The target was a bacterial DUF861 domain-containing protein: MTNLLPHPAPCTATIDAFRPKATSITGNDQTEASVSLWEDADDSASTGIWECTPGRFTTFRENSTETCFILAGRVTLHSDNGEKHTFAAGDMFTLPMGWRGSWEVHETVRKVYFIAKGNSAA

The starting binder was a 118-residue nanobody: EVQLVESGGRLVRTGGSLRLSCAASGSVSRLHIMGWFRQAPGKEREVVALIGLSSGRTWHADFVKGRFTISRDNAKNTVYLQMNSLKPEDTAVYYCAARGLDRLFAYWGQGTQVTVSS

Folding the sequences together gives this model.
């Protein structure tokens, strides 16, 4: 049987177990936490809530596309190609497969994310 | 579950070279990125290098560029860190870590000690 999975009140849902952001380039005082709300059985897609404190961290989309909806905070995304964009609560953006850059978190950011595996060989 | 096992850490002299290995086992098809991290005595853990397991693209921290190179065995779930021109400041426990599709770096090895003497 397949059931609907409700995810109520993502803006205020509890996130705990904050840990240093492993890929922070500004130091261990930048912390992050997430809650996975749903994962596909074959690990092809997932959705969740994530928080990260101020700082800057490096990241890239390896074989996946990520859509983010910002619930709180303020962040500037720096693409390796030199483009940058600042997002705040209410903004939404998509990091396509192969995107590479850094996140500069100005105010503790919370997002809902949806990640889907991109397979260009399919 | 995923298990990560580091090896290759030892004492070397300043200017020397060392290669670290990290073997991943278990549910490894879920892994997308692996990397090397280090923690020196009295300092915070810091990212050293990252590699995408499908694309092979790499990232290296500025403090190791030109000296350290992350790589992988294409057929294996093993990553390496080639460390050249070692300095006493490189003395640390080196950790291998991995992340999947949508997760934090959730899988960590126990670490391997690298000591660089003058």

The site combined strands and loops. The binder's CDR1 and CDR2 gathered around target F60 and E62, while CDR3 reached target A45, I115 and K117. Framework side chains helped cover a target loop at A22 and T23. Numbering is sequential along each chain and follows no antibody scheme.

All structures and changes in binding here were computed, not measured. A script chose the changes, and each variant was compared with the working design, meaning the best one up to that point.

## Variant 1: D102K

D102K left the binder's predicted hold on the target much tighter. In CDR3, the aspartate had only grazed target Y113, whereas the lysine lay against target E39 and formed a salt bridge with it. Reversing the charge beside an acidic residue probably explained the gain. Binder H32 also picked up contact with target E62. This became the working design.

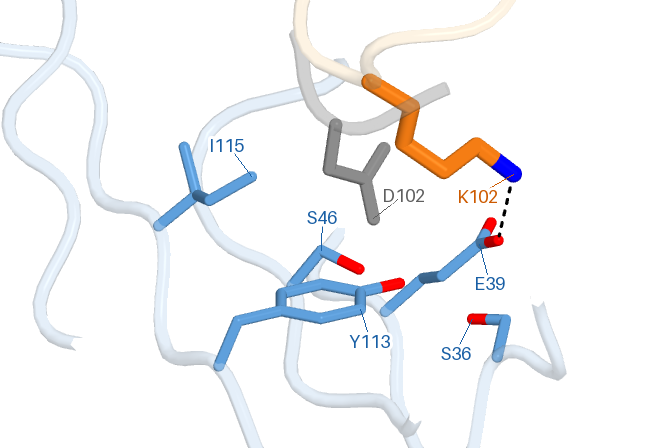
D102K near target E39, S46 and Y113, with the old side chain gray, the new one orange and target residues blue. These views use one predicted model apiece and draw its polar contacts as dashes; a bond that most other predictions lack is treated as absent in the text.

## Variant 2: S55D

The model said S55D greatly weakened the interface. This CDR2 serine had hydrogen-bonded to target E62 through both backbone and side chain. Aspartate kept only the backbone bond and put one negative charge beside another, likely trading a useful donor for repulsion. Binder L101 also lost contact with target D43. S55 stayed.

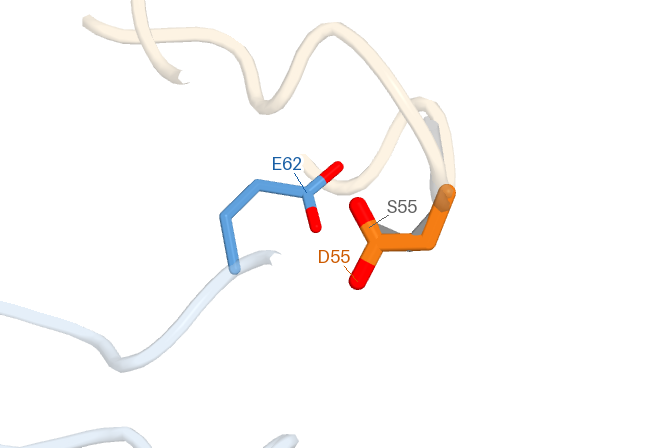
S55D beside target E62.

## Variant 3: S55V and L101I

When S55V and L101I were introduced, predicted binding declined sharply. The variant could not be placed reliably, so its contacts were unknown. Valine lacked the hydroxyl that had bonded to target E62, and isoleucine reshaped a CDR3 side chain resting on target D43, A45, I115 and K117. Either could have hurt, and neither was kept.

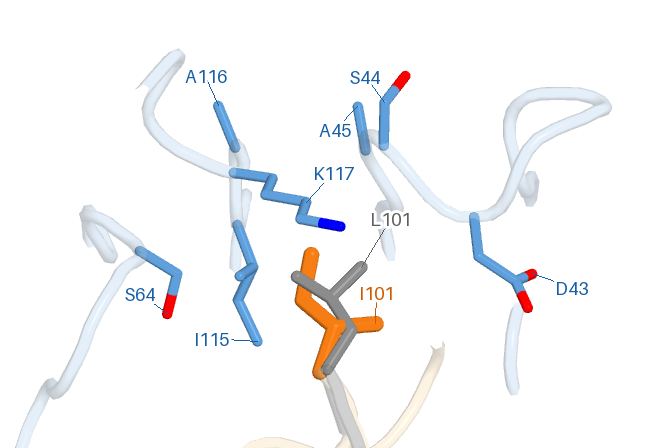
L101I among target D43, A45, I115 and K117.

## Variant 4: L101S

For L101S, the direction of predicted binding was steeply downward. The leucine's packing against target D43, A45, I115 and K117 disappeared, and the binder adopted a different pose, with a backbone-to-backbone hydrogen bond from its S101 to target S36. This suggested that the leucine's nonpolar bulk helped anchor CDR3. L101 was retained.

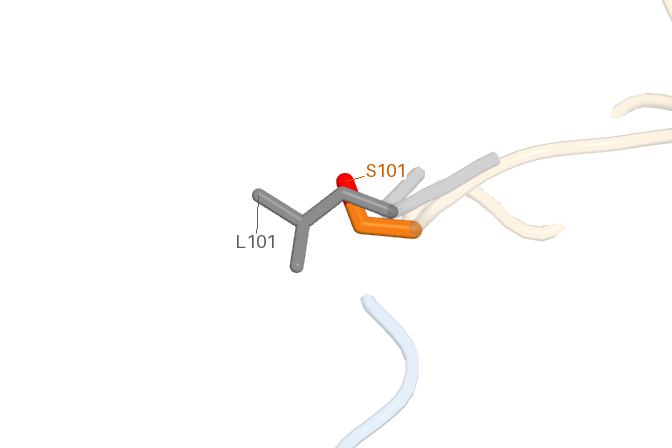
L101S, with the earlier binder overlaid on the variant's pose and no target residues drawn.

## Variant 5: H32W and R103Y

H32W with R103Y was worth a look because it hardly moved predicted binding. In CDR1, tryptophan gave up a hydrogen bond to the target's E62 backbone but added contact with target S64 and K117, while binder L101 lost its contact with that lysine.

In CDR3, arginine had paired with target E66 while sitting near the positive R61 and K111. Tyrosine hydrogen-bonded to target E66 and K111 and packed more broadly. Gains and losses may have cancelled, and the working design stood.

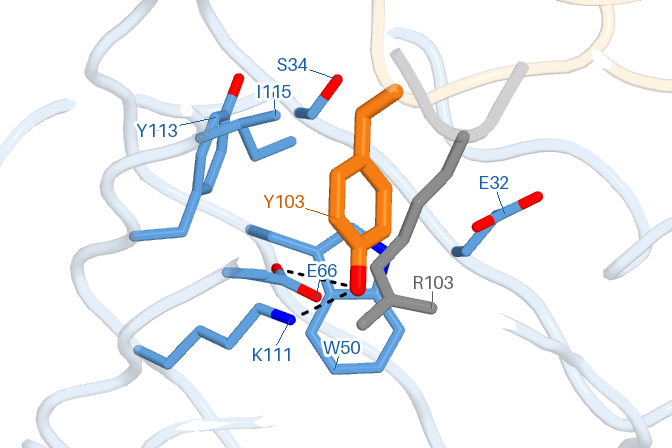
R103Y among target W50, E66, K111, Y113 and I115.

## Variant 6: I51F and L53H

Modeling suggested that with I51F and L53H the binder lost much of its affinity. In CDR2, position 51 still only brushed target F60, and position 53 kept its backbone bond to target E62. Binder I33 lost contact with that glutamate, but the contacts did little to explain so large a drop. Both changes were discarded.

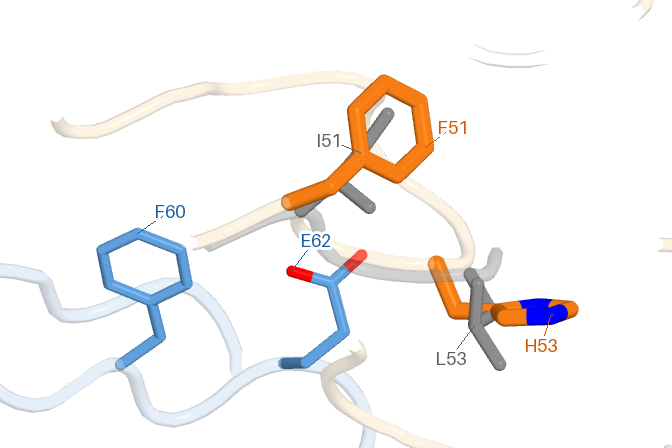
I51F and L53H near target F60 and E62.

## Variant 7: H32L and R103G

H32L and R103G together left the modeled grip tighter. Leucine still lay against target E62, though without histidine's hydrogen bond or its contact with target N63. Glycine gave up the arginine's packing on target W50 and salt bridge to E66, scarcely reaching target K21, but it also removed a positive charge near target R61 and K111.

Elsewhere, binder E44 gained a bond to the target's N28 backbone and binder F105 met target A22, while binder S54 and L101 lost contacts with target N63 and D43, respectively. Less repulsion or a more flexible CDR3 may have helped, though charge removal had brought no net gain in variant 5. Neither change was tested alone, and both were carried forward.

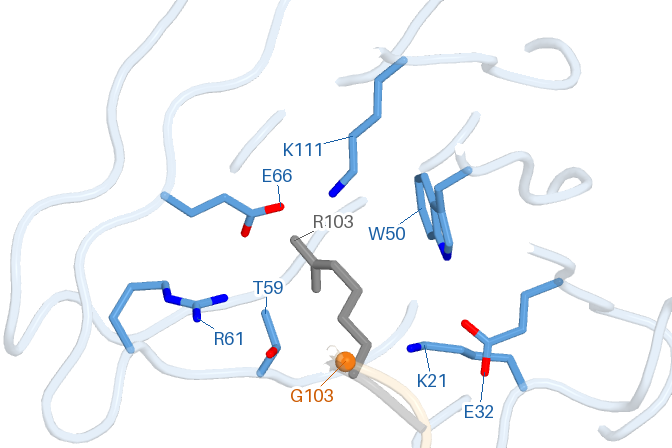
R103G with target K21, W50, R61, E66 and K111.

## Variant 8: T58S

According to the model, T58S left the interface about as strong as before. This CDR2 position bonded to target R100 through its backbone, which serine did too, so the threonine's methyl group seemed to matter little. The working design kept threonine.

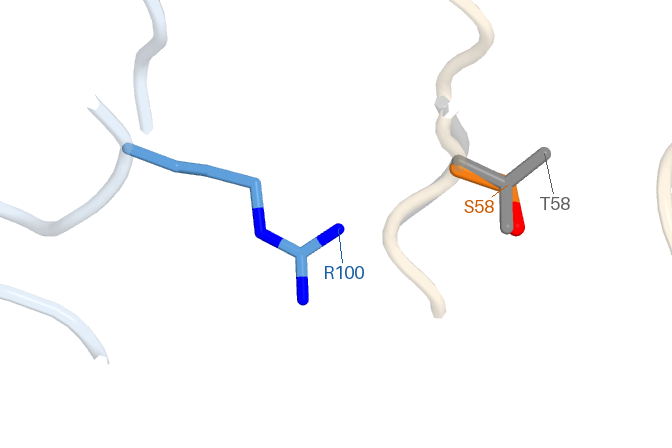
Binder T58S beside target R100.

## Variant 9: L50I and G52H

Once L50I and G52H went into CDR2, predicted binding fell steeply. The leucine had bridged target T23 and F60, and the glycine had sat just within reach of target F60 and E62. Histidine may have crowded that spot, or isoleucine may have fitted poorly, but no dependable pose emerged to check. The pair was dropped.

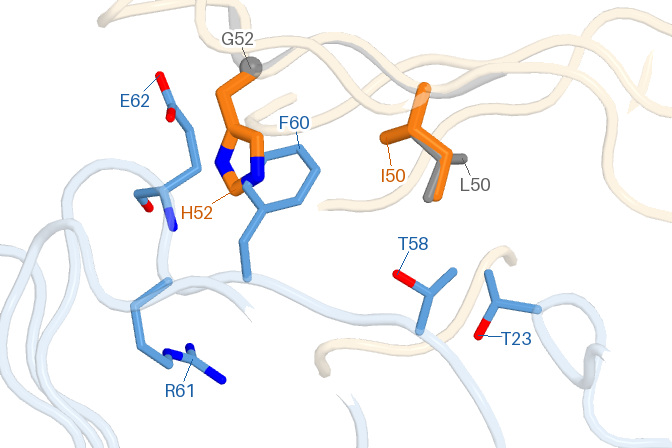
L50I and G52H overlaid on the earlier pose, near target T23, F60 and E62.

## Variant 10: L32H and W59H

With L32H and W59H, computed binding pointed strongly downward. Histidine at binder position 32 regained contact with target N63. In CDR2, the smaller H59 still touched target T58 but lost the tryptophan's hydrogen bond to it and its packing on target I25. Binder L50 also came off target T23. Losing the large ring was a plausible cause, though not an isolated one. Neither change stayed.

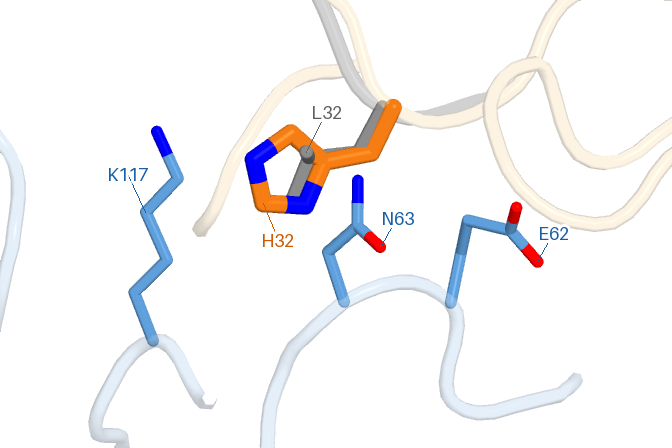
L32H near target E62, N63 and K117.

## Variant 11: I33T and T58K

I33T with T58K deserved a look because it severely impaired predicted binding. In CDR1, isoleucine had rested on target F60 and E62, and threonine offered less nonpolar surface. Lysine added positive charge at a position whose backbone had bonded to target R100. With no trustworthy pose, both explanations remained guesses, and the variant was set aside.

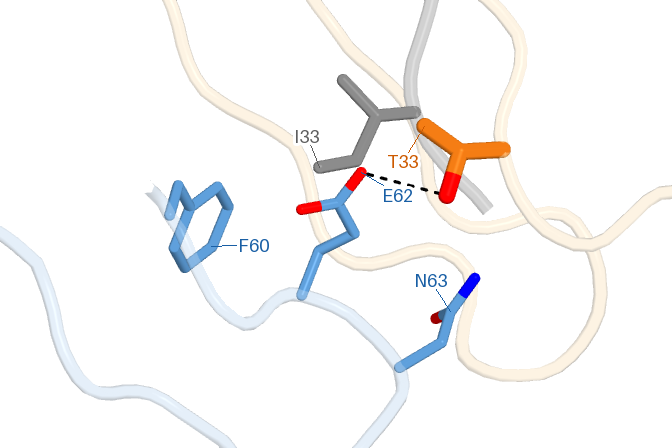
I33T near target F60, E62 and N63.

## Variant 12: L32K and F105S

The calculations suggested that L32K and F105S cost the binder a great deal of affinity. Lysine might have been expected to suit target E62, which the leucine had touched, but serine removed the CDR3 ring covering target A22 and T23. That loss may have dominated, although the new arrangement was uncertain. The working design was unchanged.

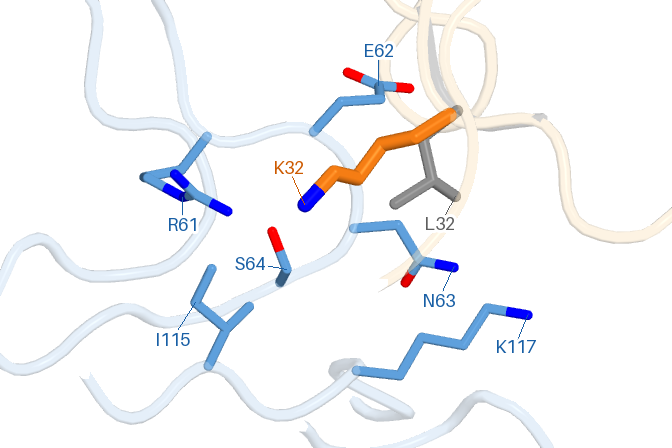
L32K overlaid on the earlier pose, near target E62, N63 and K117.

## Variant 13: G52N and R99K

G52N and R99K left the predicted hold far looser. Asparagine added bulk beside target F60 and E62, while lysine preserved the CDR3 positive charge that had sat near target R61. Crowding or backbone strain at binder position 52 was plausible, but there was no reliable complex to confirm it. Both were rejected.

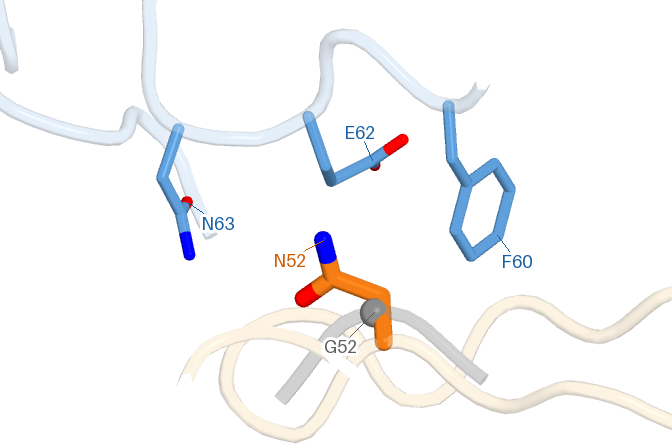
G52N near target F60, E62 and N63.

## Variant 14: I51Y and F105Q

The model indicated that I51Y and F105Q weakened the interface drastically. The isoleucine had made only glancing contact with target F60, whereas the phenylalanine had covered target A22 and T23. Polar glutamine may have replaced that ring poorly, or tyrosine may have disturbed CDR2. The binder's placement was unresolved, and neither change was adopted.

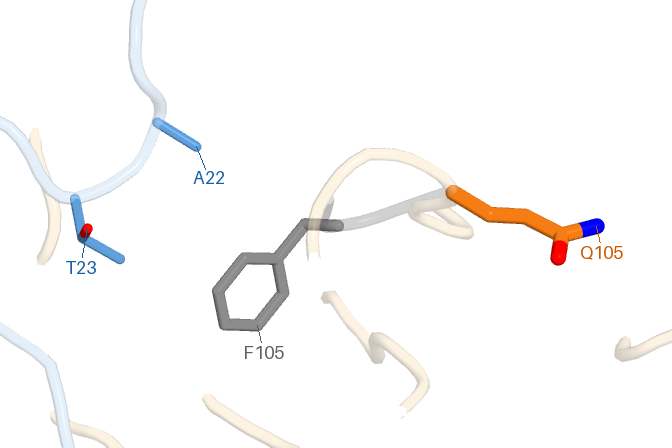
F105Q overlaid on the earlier pose, beside target A22 and T23.

## Variant 15: L101V and L104A

When L101V and L104A entered the working design, expected binding dropped heavily. Both shortened CDR3 leucines, one lying against target S44, A45, I115 and K117 and the other against target E32. The smaller side chains perhaps could not reach those surfaces, though the pose was too uncertain to tell. Both leucines stayed.

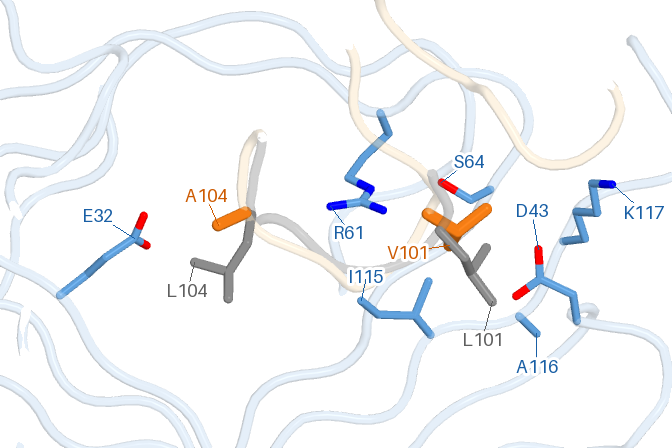
L101V and L104A overlaid on the earlier pose, near target E32, I115 and K117.

## Variant 16: G52F and R57Y

For G52F plus R57Y, the predicted shift in binding was far downward. Phenylalanine put a large ring where glycine had skirted target F60 and E62, and tyrosine replaced a CDR2 arginine that had bonded to the target's G98 backbone. No convincing pose was available to separate crowding from a lost bond. The variant went no further.

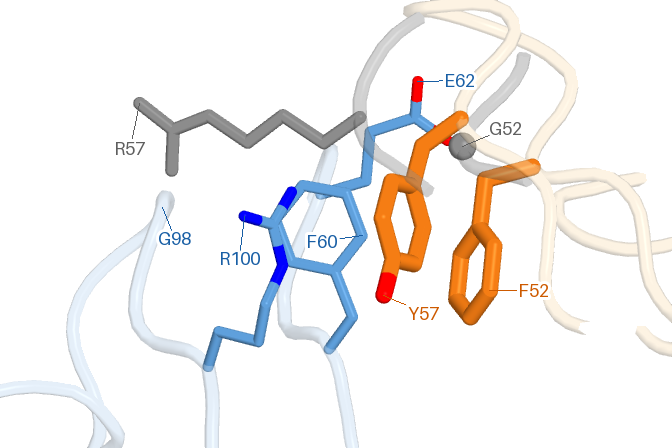
G52F and R57Y near target F60, E62, G98 and R100.

## Variant 17: R57H and F105N

R57H with F105N merited a look because it badly impaired computed binding. Histidine may have been too short to reach target G98, and asparagine offered no ring for target A22 and T23. New contacts could not be assigned with confidence. This echoed the other polar replacements of binder F105, though each had a companion change. Neither was kept.

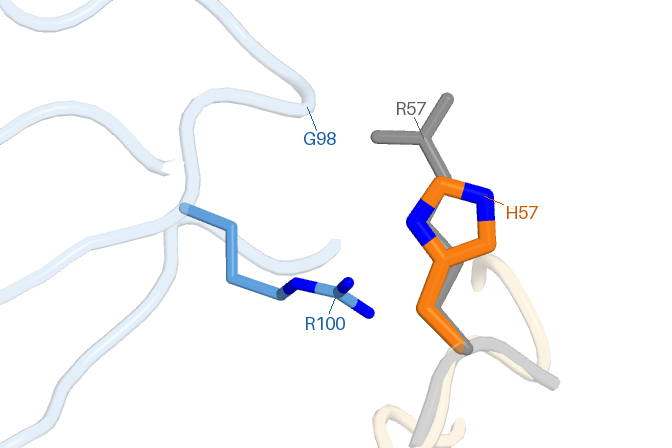
R57H overlaid on the earlier pose, beside target G98 and R100.

## Variant 18: R99A and A106D

Modeling suggested that with R99A and A106D the binder gained affinity. In CDR3, A99 made no lasting target contact but removed a positive charge near target R61. D106 formed a salt bridge with target R19, where alanine had had no steady partner. Both changes plausibly suited these basic residues, so the credit could not be divided.

Binder R30 also gained a salt bridge to target D43, while binder R57 exchanged its bond to target G98 for contact with the like-charged target R100. Both changes joined the working design.

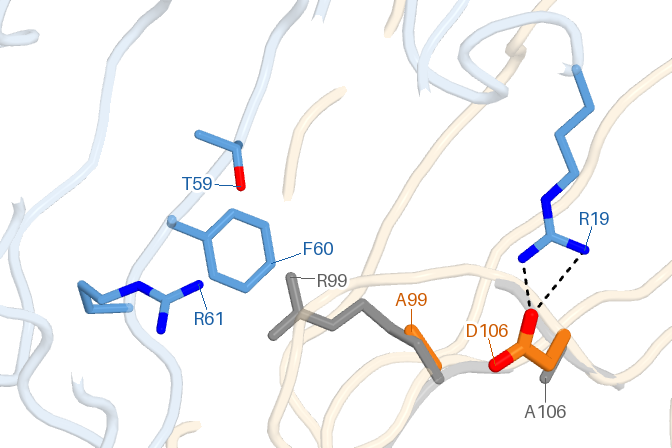
R99A and A106D near target R19 and R61.

## Variant 19: I33R and G52S

I33R and G52S left the computed hold much looser. Arginine kept contact with target F60 and bonded to target T59, but did not pair with target E62. Serine pressed against target F60 and E62. Binder R57 gained a salt bridge to that glutamate, yet binder L32 lost its packing there and S54 its backbone bond. The fit around target E62 had probably been disrupted, and the variant was dropped.

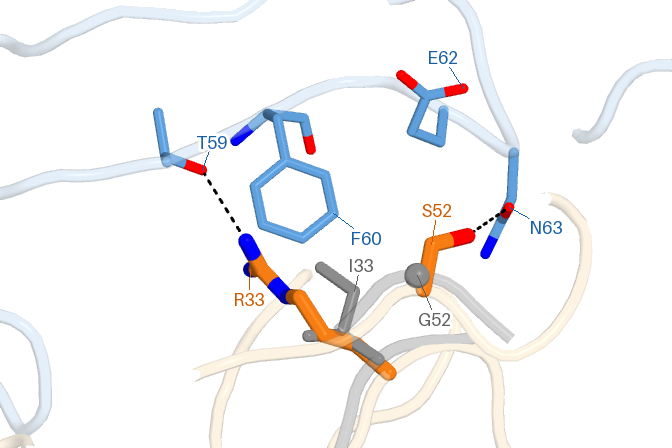
I33R and G52S near target T59, F60, E62 and N63.

## The final design and what the target favored

Variant 18 was the best overall, carrying H32L, R99A, D102K, R103G and A106D. It was predicted to bind far better than the start, with a confidently modeled interface.

Its sequence was: EVQLVESGGRLVRTGGSLRLSCAASGSVSRLLIMGWFRQAPGKEREVVALIGLSSGRTWHADFVKGRFTISRDNAKNTVYLQMNSLKPEDTAVYYCAAAGLKGLFDYWGQGTQVTVSS

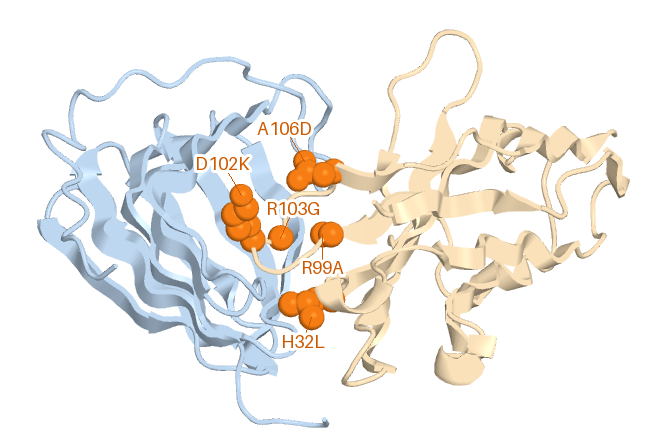
The final complex, with the target pale blue, the binder pale orange and side chains that differ from the start as orange spheres.

The predictions favored CDR3 charges matched to their neighbors: lysine at 102 facing target E39, and aspartate at 106 facing target R19. Small neutral residues at binder 99 and 103, near target R61, were also favored, each as part of a pair of changes.

They also favored keeping nonpolar bulk, with binder L101 against target A45 and I115, F105 over target A22 and T23, and W59 on target I25 and T58. Binder I33 and L50 covered target F60, while target E62 was held by binder L32, the CDR2 backbone and the S55 hydroxyl.

The clearest things to avoid were an acid at binder 55 or 102 and a serine at 101. Every variant replacing binder G52 or F105 also fared far worse, although always with a second change present. Extra contacts alone did not ensure better predicted binding.